A minibinder against the amidohydrolase PncC

Our starting design is a 65-residue minibinder whose three helices lie against nicotinamide-nucleotide amidohydrolase PncC from Bacillota. The effects described here have never been tested in the laboratory; structures and outcomes alike are computed predictions.

The target sequence: MYPEWMWQKTKDEEMDLEERLVNALTKRKFTITTAESCTGGMIAGTLVNVAGASDVLSEGYITYSNEAKERLVGVDRETLKSYGAVSEQTAKEMAEGAARAAGAEVALSATGIAGPGGGTAEKPVGLVYIGCCVCGRTNVVKFQFKGSRMQNRVSTVEEALKLALKEIEDL

The starting binder: GERELLARVYGIPEAKAAEVRRLYPDPREAFEAFKGEMKVKFFANRRAKRALRRLLPYFKKKMLQ

Modelled complex:
Amino acid sequence: MYPEWMWQKTKDEEMDLEERLVNALTKRKFTITTAESCTGGMIAGTLVNVAGASDVLSEGYITYSNEAKERLVGVDRETLKSYGAVSEQTAKEMAEGAARAAGAEVALSATGIAGPGGGTAEKPVGLVYIGCCVCGRTNVVKFQFKGSRMQNRVSTVEEALKLALKEIEDL
Amino acid sequence: GERELLARVYGIPEAKAAEVRRLYPDPREAFEAFKGEMKVKFFANRRAKRALRRLLPYFKKKMLQ
Repeated sequence: MYPEWMWQKTKDEEMDLEERLVNALTKRKFTITTAESCTGGMIAGTLVNVAGASDVLSEGYITYSNEAKERLVGVDRETLKSYGAVSEQTAKEMAEGAARAAGAEVALSATGIAGPGGGTAEKPVGLVYIGCCVCGRTNVVKFQFKGSRMQNRVSTVEEALKLALKEIEDL
Repeated sequence: GERELLARVYGIPEAKAAEVRRLYPDPREAFEAFKGEMKVKFFANRRAKRALRRLLPYFKKKMLQ
């Protein structure tokens, strides 16, 4: 039994995160790129679902291996050696490198351990770092997700979009 | 169209909410499990995802009572 309000035509004002982000980027004449590890391209794919996304997104990088992080977005080999692929330092370099490679004002990065395996005591399953570089300034946020592999990847996309919106609004 | 989509989105989450309430004695754990599963379920469908987001407060209230 559904609430009666479910049948009423809603005002079409509850924009999802990806539409809000595309609109914010369009207004500022910014472009966005991505460097995605654990999300495997899902951040860019979510943005692509928005009509007009091609005005703000021209490319994204799937940096699923350490070699790809180095080659595609210029993550320092010593950073990967010293801090590992799942680290604040790597997420920062992924975002900055993607922004540089794409010539974008905004870059999102995501690197983490979606599970079910791959965790350690120091870096448990569900650990994800999300970076957002806006015009050369980078903020990295650490998350500890508690879901399945796919839930953690979806949560990462959601939090990445939120971080980009927040960083753009703070300009 | 949109009414049919909303009916499907509401009905699927309601069945899942009932299932999860039986599996998780703690209502807060039940809601978090439900939310996680529904976000995955509707991830690729923007209209359904928006409908779910509108309905999540309703399910939270219902499950935590």

The binder's first helix brings Arg3, Leu6, Ala7 and Tyr10 to the target's greasy N-terminal stretch of Tyr2, Pro3, Met6 and Trp7. On the second helix, Val40 and Phe43 cover a patch around the target's Val154, while Lys39 pairs with the target's Glu158. The third helix offers Arg46, Lys49, Arg50 and Arg53 to an acidic run from the target's Glu14 to Glu19, then returns to the N-terminal stretch with Leu55 and Tyr58. Each step makes substitutions in the binder and is compared with the running best.

We begin with Lys49Asn and Leu55Phe, which probably leave the binder holding the target less tightly. The variant cannot be placed reliably, so we reason from the old contacts. Asparagine lacks the charge for Lys49's salt bridge to the target's Glu18, and phenylalanine may be too bulky where Leu55 meets the target's Trp5 and Met6.

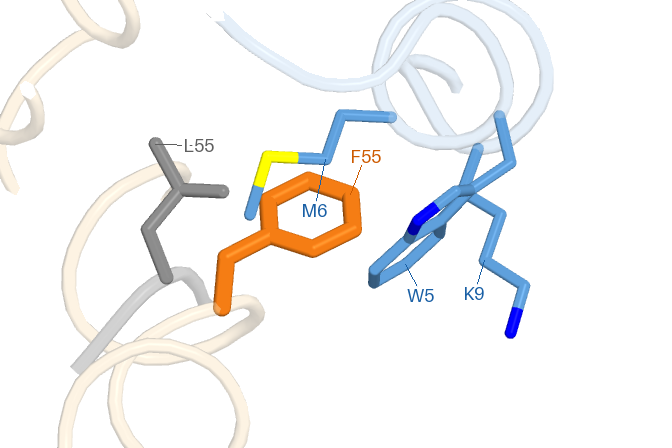
Leu55Phe beside the target's Trp5, Met6 and Lys9, with the old side chain gray, the new one orange and target residues blue. The close-ups each come from a single predicted structure, whose polar contacts are dashed; the text counts only contacts that most of the models share.

Next come Lys35Glu, in the second helix, and Asn45Asp, in the following loop, and our model estimates that they boost binding. Neither position touches the target consistently, before or after. The binder's Tyr10 gains contact with the target's Met1, but the contacts offer no clear explanation. This becomes the running best.

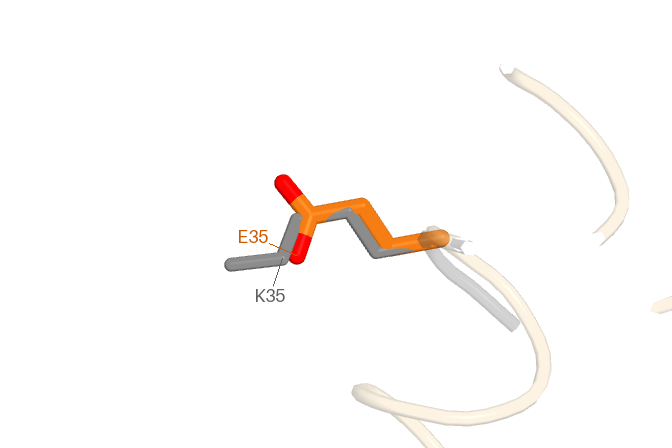
Lys35Glu, with no target residue close enough to be drawn.

With Phe43Asp, Arg54Thr and Leu55Asp, predicted binding deteriorates sharply. No dependable arrangement emerges. Phe43 had covered the target's Met42, Val154 and Val157, and Leu55 its Met6; burying aspartate against such surfaces is usually costly. Threonine also lacks the reach of Arg54, which hydrogen-bonds to the target's Met6 backbone.

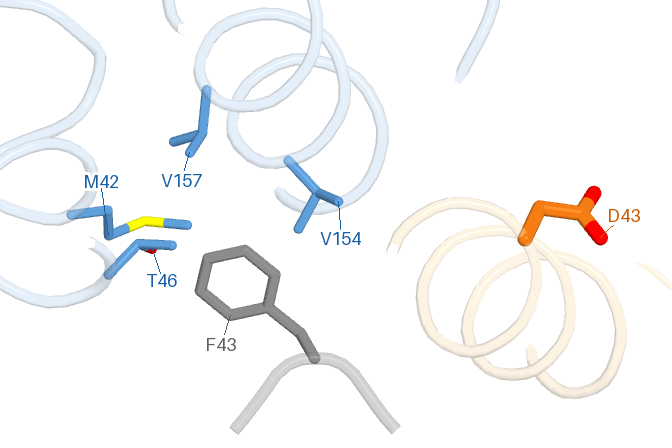
Phe43Asp, laid onto the earlier design's pose, with the target's Met42, Thr46, Val154 and Val157.

For the binder carrying Leu6Asn, Glu32Asp and Gly36Phe, modelled association is strongly disfavored. Its position is uncertain, and there are several suspects. Asparagine is polar where Leu6 lay against the target's Met6 and Trp7, aspartate shortens the side chain that paired with the target's Lys146, and phenylalanine adds bulk where glycine grazed the target's Gln151.

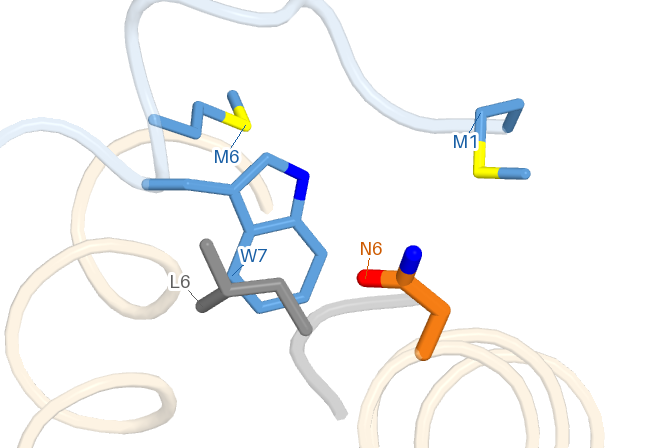
Leu6Asn with the target's Met1, Met6 and Trp7.

After Leu6Asp, Ala7Leu and Val40Gln, the predicted interface is plausibly far less stable. The model cannot settle on a complex. Leucine enlarges the residue facing the target's Tyr2, while polar groups enter two greasy sites: Leu6's, and Val40's against the target's Met150, Gln151 and Val154.

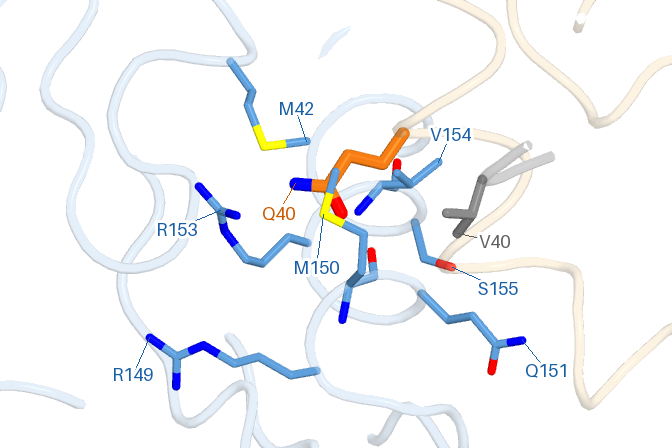
Val40Gln, laid onto the earlier design's pose, among target residues including Met150, Gln151 and Val154.

Leu6Ser with Gly36Leu probably loosens binding. Here we can see the new contacts. Leu36 rests against the target's Gln151, but the small serine loses the target's Met6 and only brushes Trp7, and the binder's Tyr10 lets go of the target's Met1. The added packing apparently does not repay the losses.

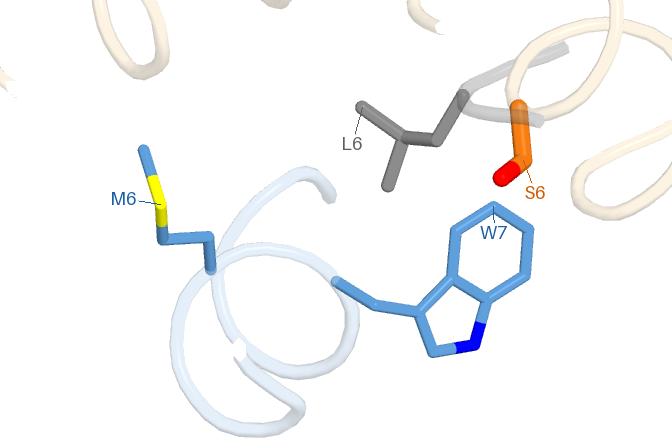
Leu6Ser with the target's Met6 and Trp7.

For Leu6Ala and Arg54Asn, our model estimates greatly diminished binding. It finds no trustworthy placement. Alanine is nonpolar but probably too short to span the target's Met6 and Trp7, and asparagine may not reach the Met6 backbone as arginine did.

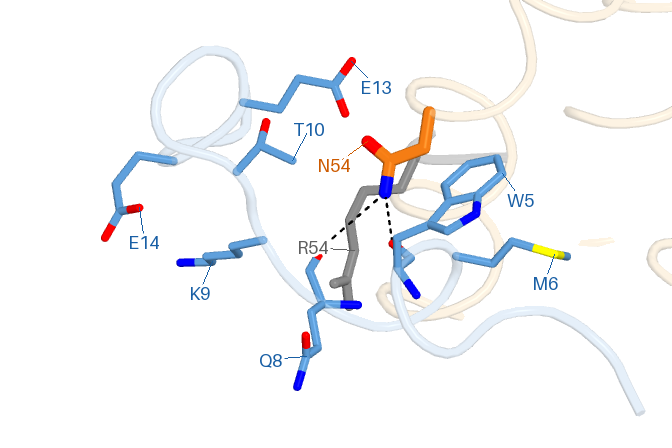
Arg54Asn among target residues including Met6, Lys9 and Glu14.

Now take Glu2Ser and Leu55Asp: predicted binding falls steeply. The binder again has no well-defined position. Since its Glu2 had no lasting target contact, suspicion falls on the charge introduced beside the target's Met6.

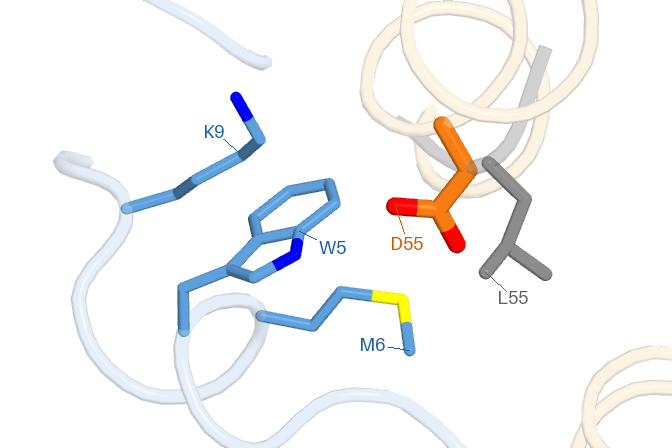
Leu55Asp, laid onto the earlier design's pose, with the target's Trp5, Met6 and Lys9.

With Arg50Glu, Arg53His and Tyr58Lys, computed association is heavily disfavored. No convincing complex forms. Arg50 lay near the target's Glu14, Asp16 and Glu19, which would likely repel glutamate. Histidine may miss Arg53's hydrogen bond to the target's Met15 backbone, and lysine removes the ring lying on the target's Pro3 and Trp5.

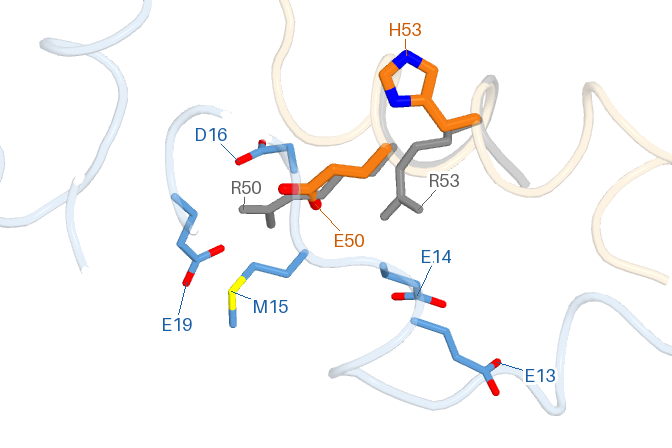
Arg50Glu and Arg53His, laid onto the earlier design's pose, near the target's Glu14, Met15, Asp16 and Glu19.

Following Tyr10Ser, Lys39Arg and Lys49Glu, the modelled interface looks much less stable. Its geometry is unresolved. Serine cannot replace a ring that covered the target's Met1, Tyr2, Pro3 and Met6. Arginine keeps the charge facing the target's Glu158, but Glu49 sets like charge against the target's Glu18.

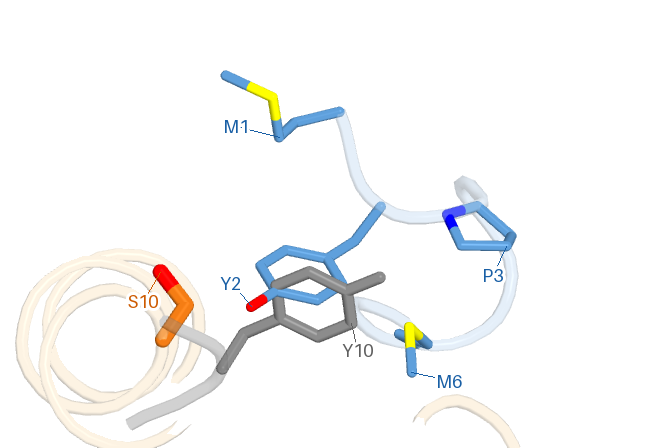
Tyr10Ser with the target's Met1, Tyr2, Pro3 and Met6.

Arg3Ile and Arg54Asn are predicted to leave the binder attached far less tightly. Again its placement is doubtful. Arg3 lay along the target's Trp7, a contact that shorter, branched isoleucine may not reproduce. Every variant shortening Arg54 has fared badly, though always alongside other substitutions.

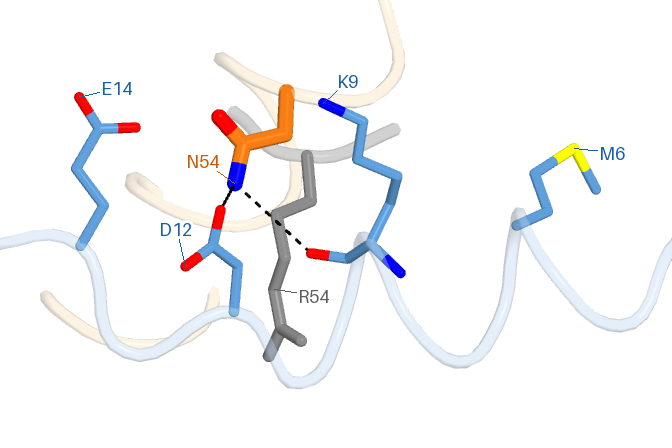
Arg54Asn with the target's Met6, Lys9, Asp12 and Glu14.

We turn to Ala7Met and Pro13Leu, both in the first helix, and our model estimates a large boost in binding. Alanine touched only the target's Tyr2; long, flexible methionine reaches Trp7 too, although the binder's Tyr10 loses the target's Met1. Position 13 stays clear of the target, but replacing proline may steady the helix, so we cannot divide the credit. Both substitutions join the running best.

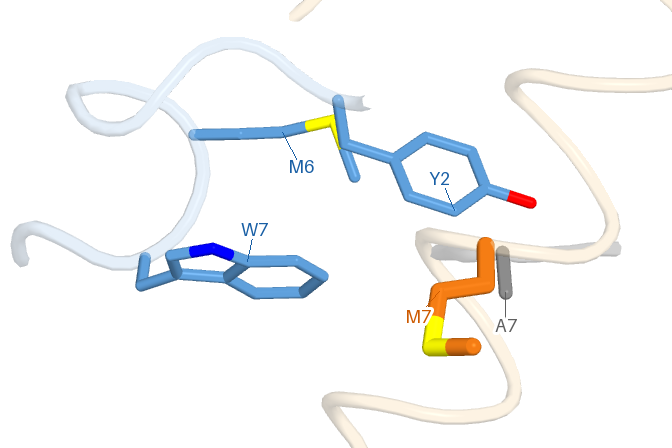
Ala7Met with the target's Tyr2, Met6 and Trp7.

With Glu14Gln, Arg53Phe and Lys62Met, predicted binding stays about the same. Binder positions 14 and 62 make no persistent target contact. Arg53 gives up its salt bridge to the target's Glu14 and its nearby backbone hydrogen bonds, while phenylalanine leans on the target's Glu158 instead, and the binder's Arg54 picks up the target's Lys9. The exchange may be roughly even, and we keep the running best.

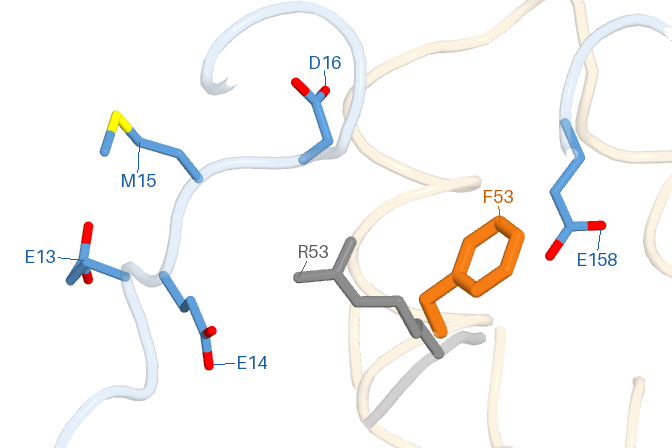
Arg53Phe with the target's Glu13 through Asp16, and Glu158.

For the binder carrying Lys39Arg and Val40Ile, predicted association is strongly disfavored. Arginine keeps the salt bridge to the target's Glu158 and adds a hydrogen bond to Ser155. Isoleucine, however, loses the target's Val154 while retaining Met150 and Gln151. Perhaps even one extra carbon spoils the fit here.

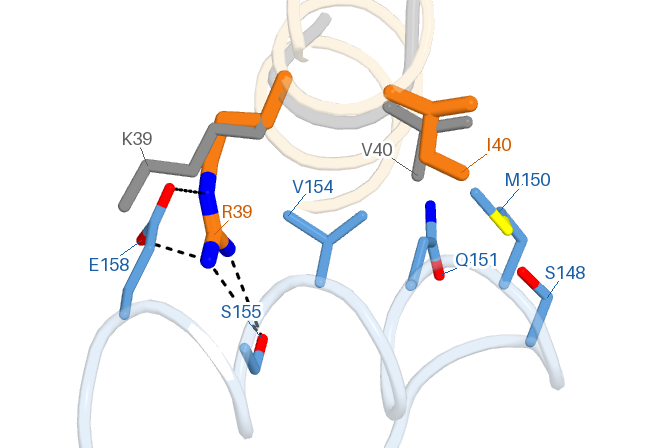
Val40Ile and Lys39Arg with target residues including Met150, Val154, Ser155 and Glu158.

After Glu14Gln, Arg53Phe and Tyr58Lys, the modelled interface is plausibly more stable. Gln14 stays off the target, and Phe53 again moves to the target's Glu158. Lys58 keeps the target's Trp5 but loses Pro3. The binder's Tyr10 now also reaches Trp5, and its Arg54 hydrogen-bonds to the target's Trp7 backbone. The similar step with Lys62Met was neutral, which suggests that Lys58 helps in this setting, though keeping Lys62 could also matter. This is our new running best.

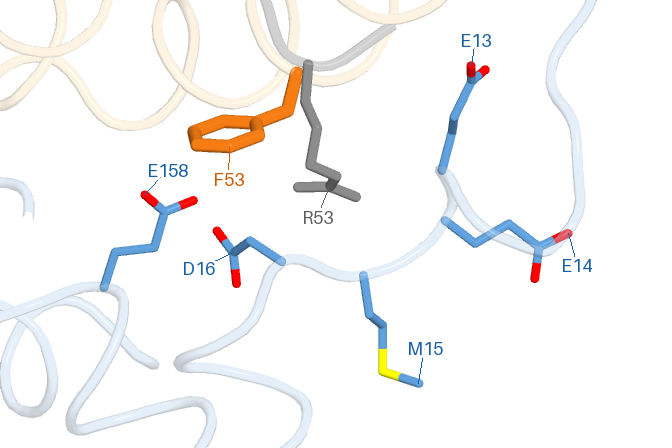
Arg53Phe beside the target's Glu13, Glu14, Met15, Asp16 and Glu158.

Phe53Arg and Lys58Tyr, which restore the original residues, probably weaken binding. Arginine leaves the target's Glu158 for the backbone of Asp12 and Glu13. Tyrosine regains the target's Pro3, but the binder's Tyr10 loses Trp5. Since the binder's Gln14 remains, it alone is unlikely to explain the previous gain.

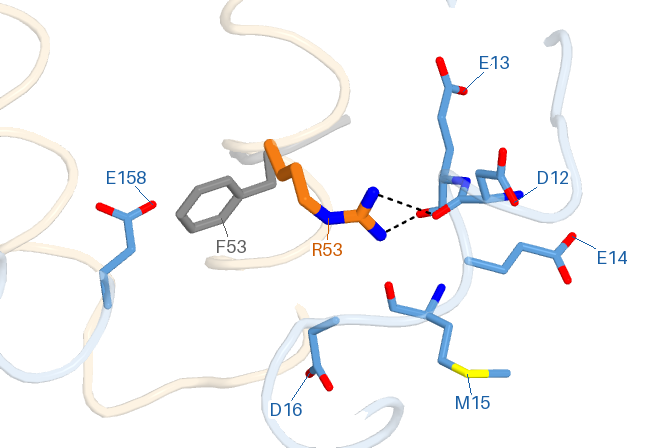
Phe53Arg with the target's Asp12 through Asp16, and Glu158.

For Leu6Glu and Val40Ile, our model estimates severely diminished binding. Glutamate only skims the target's Met6 and Trp7, and isoleucine again misses Val154. Although the binder's Met7 gains the target's Met6, Arg50 loses its salt bridge to the target's Glu19 and Arg54 loses its backbone hydrogen bonds, suggesting a disturbance across the interface.

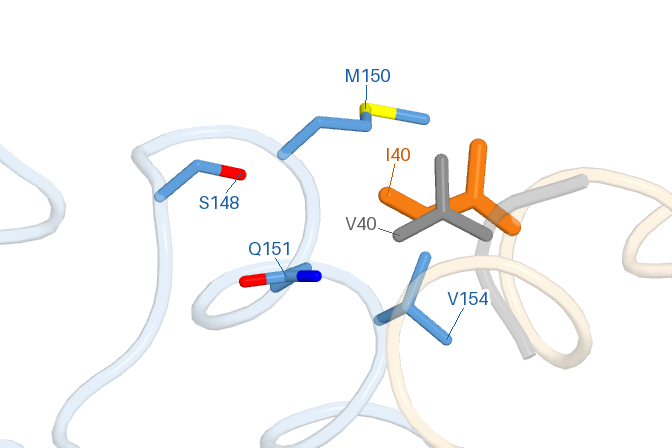
Val40Ile with the target's Ser148, Met150, Gln151 and Val154.

The best design overall therefore carries Ala7Met, Pro13Leu, Glu14Gln, Lys35Glu, Asn45Asp, Arg53Phe and Tyr58Lys. It is predicted to bind far better than the start, with a confidently modelled interface.

Its sequence: GERELLMRVYGILQAKAAEVRRLYPDPREAFEAFEGEMKVKFFADRRAKRALFRLLPKFKKKMLQ

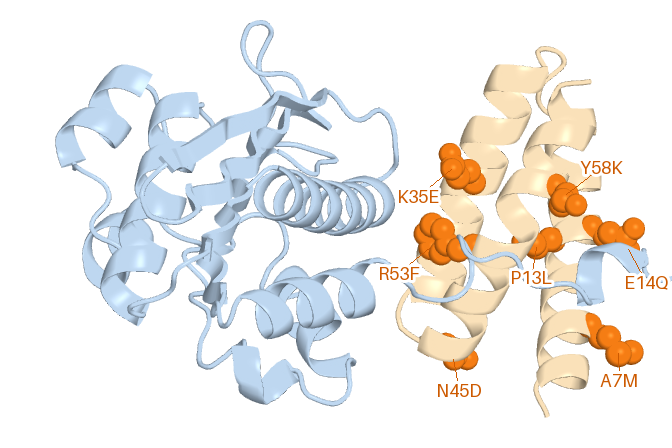
The whole final complex, target pale blue and binder pale orange, with side chains that differ from the start as orange spheres.

So what does this target want? Against its N-terminal stretch, the predictions favor substantial nonpolar side chains at the binder's Leu6, Met7, Tyr10 and Leu55, flanked by the long chains of Arg3, Arg54 and Lys58. Around the target's Val154, they favor compact Val40 and aromatic Phe43 on the binder. They favor positive charge at the binder's Arg46, Lys49 and Arg50, facing the acidic run, and at Lys39, which shares the target's Glu158 with Phe53.

Because substitutions always came in groups, each individual preference is an inference. Still, the predictions argue against small or polar residues at binder positions 6 and 10, aspartate at 43 or 55, anything larger than valine at 40, a shortened side chain at 54, and glutamate at 49 or 50.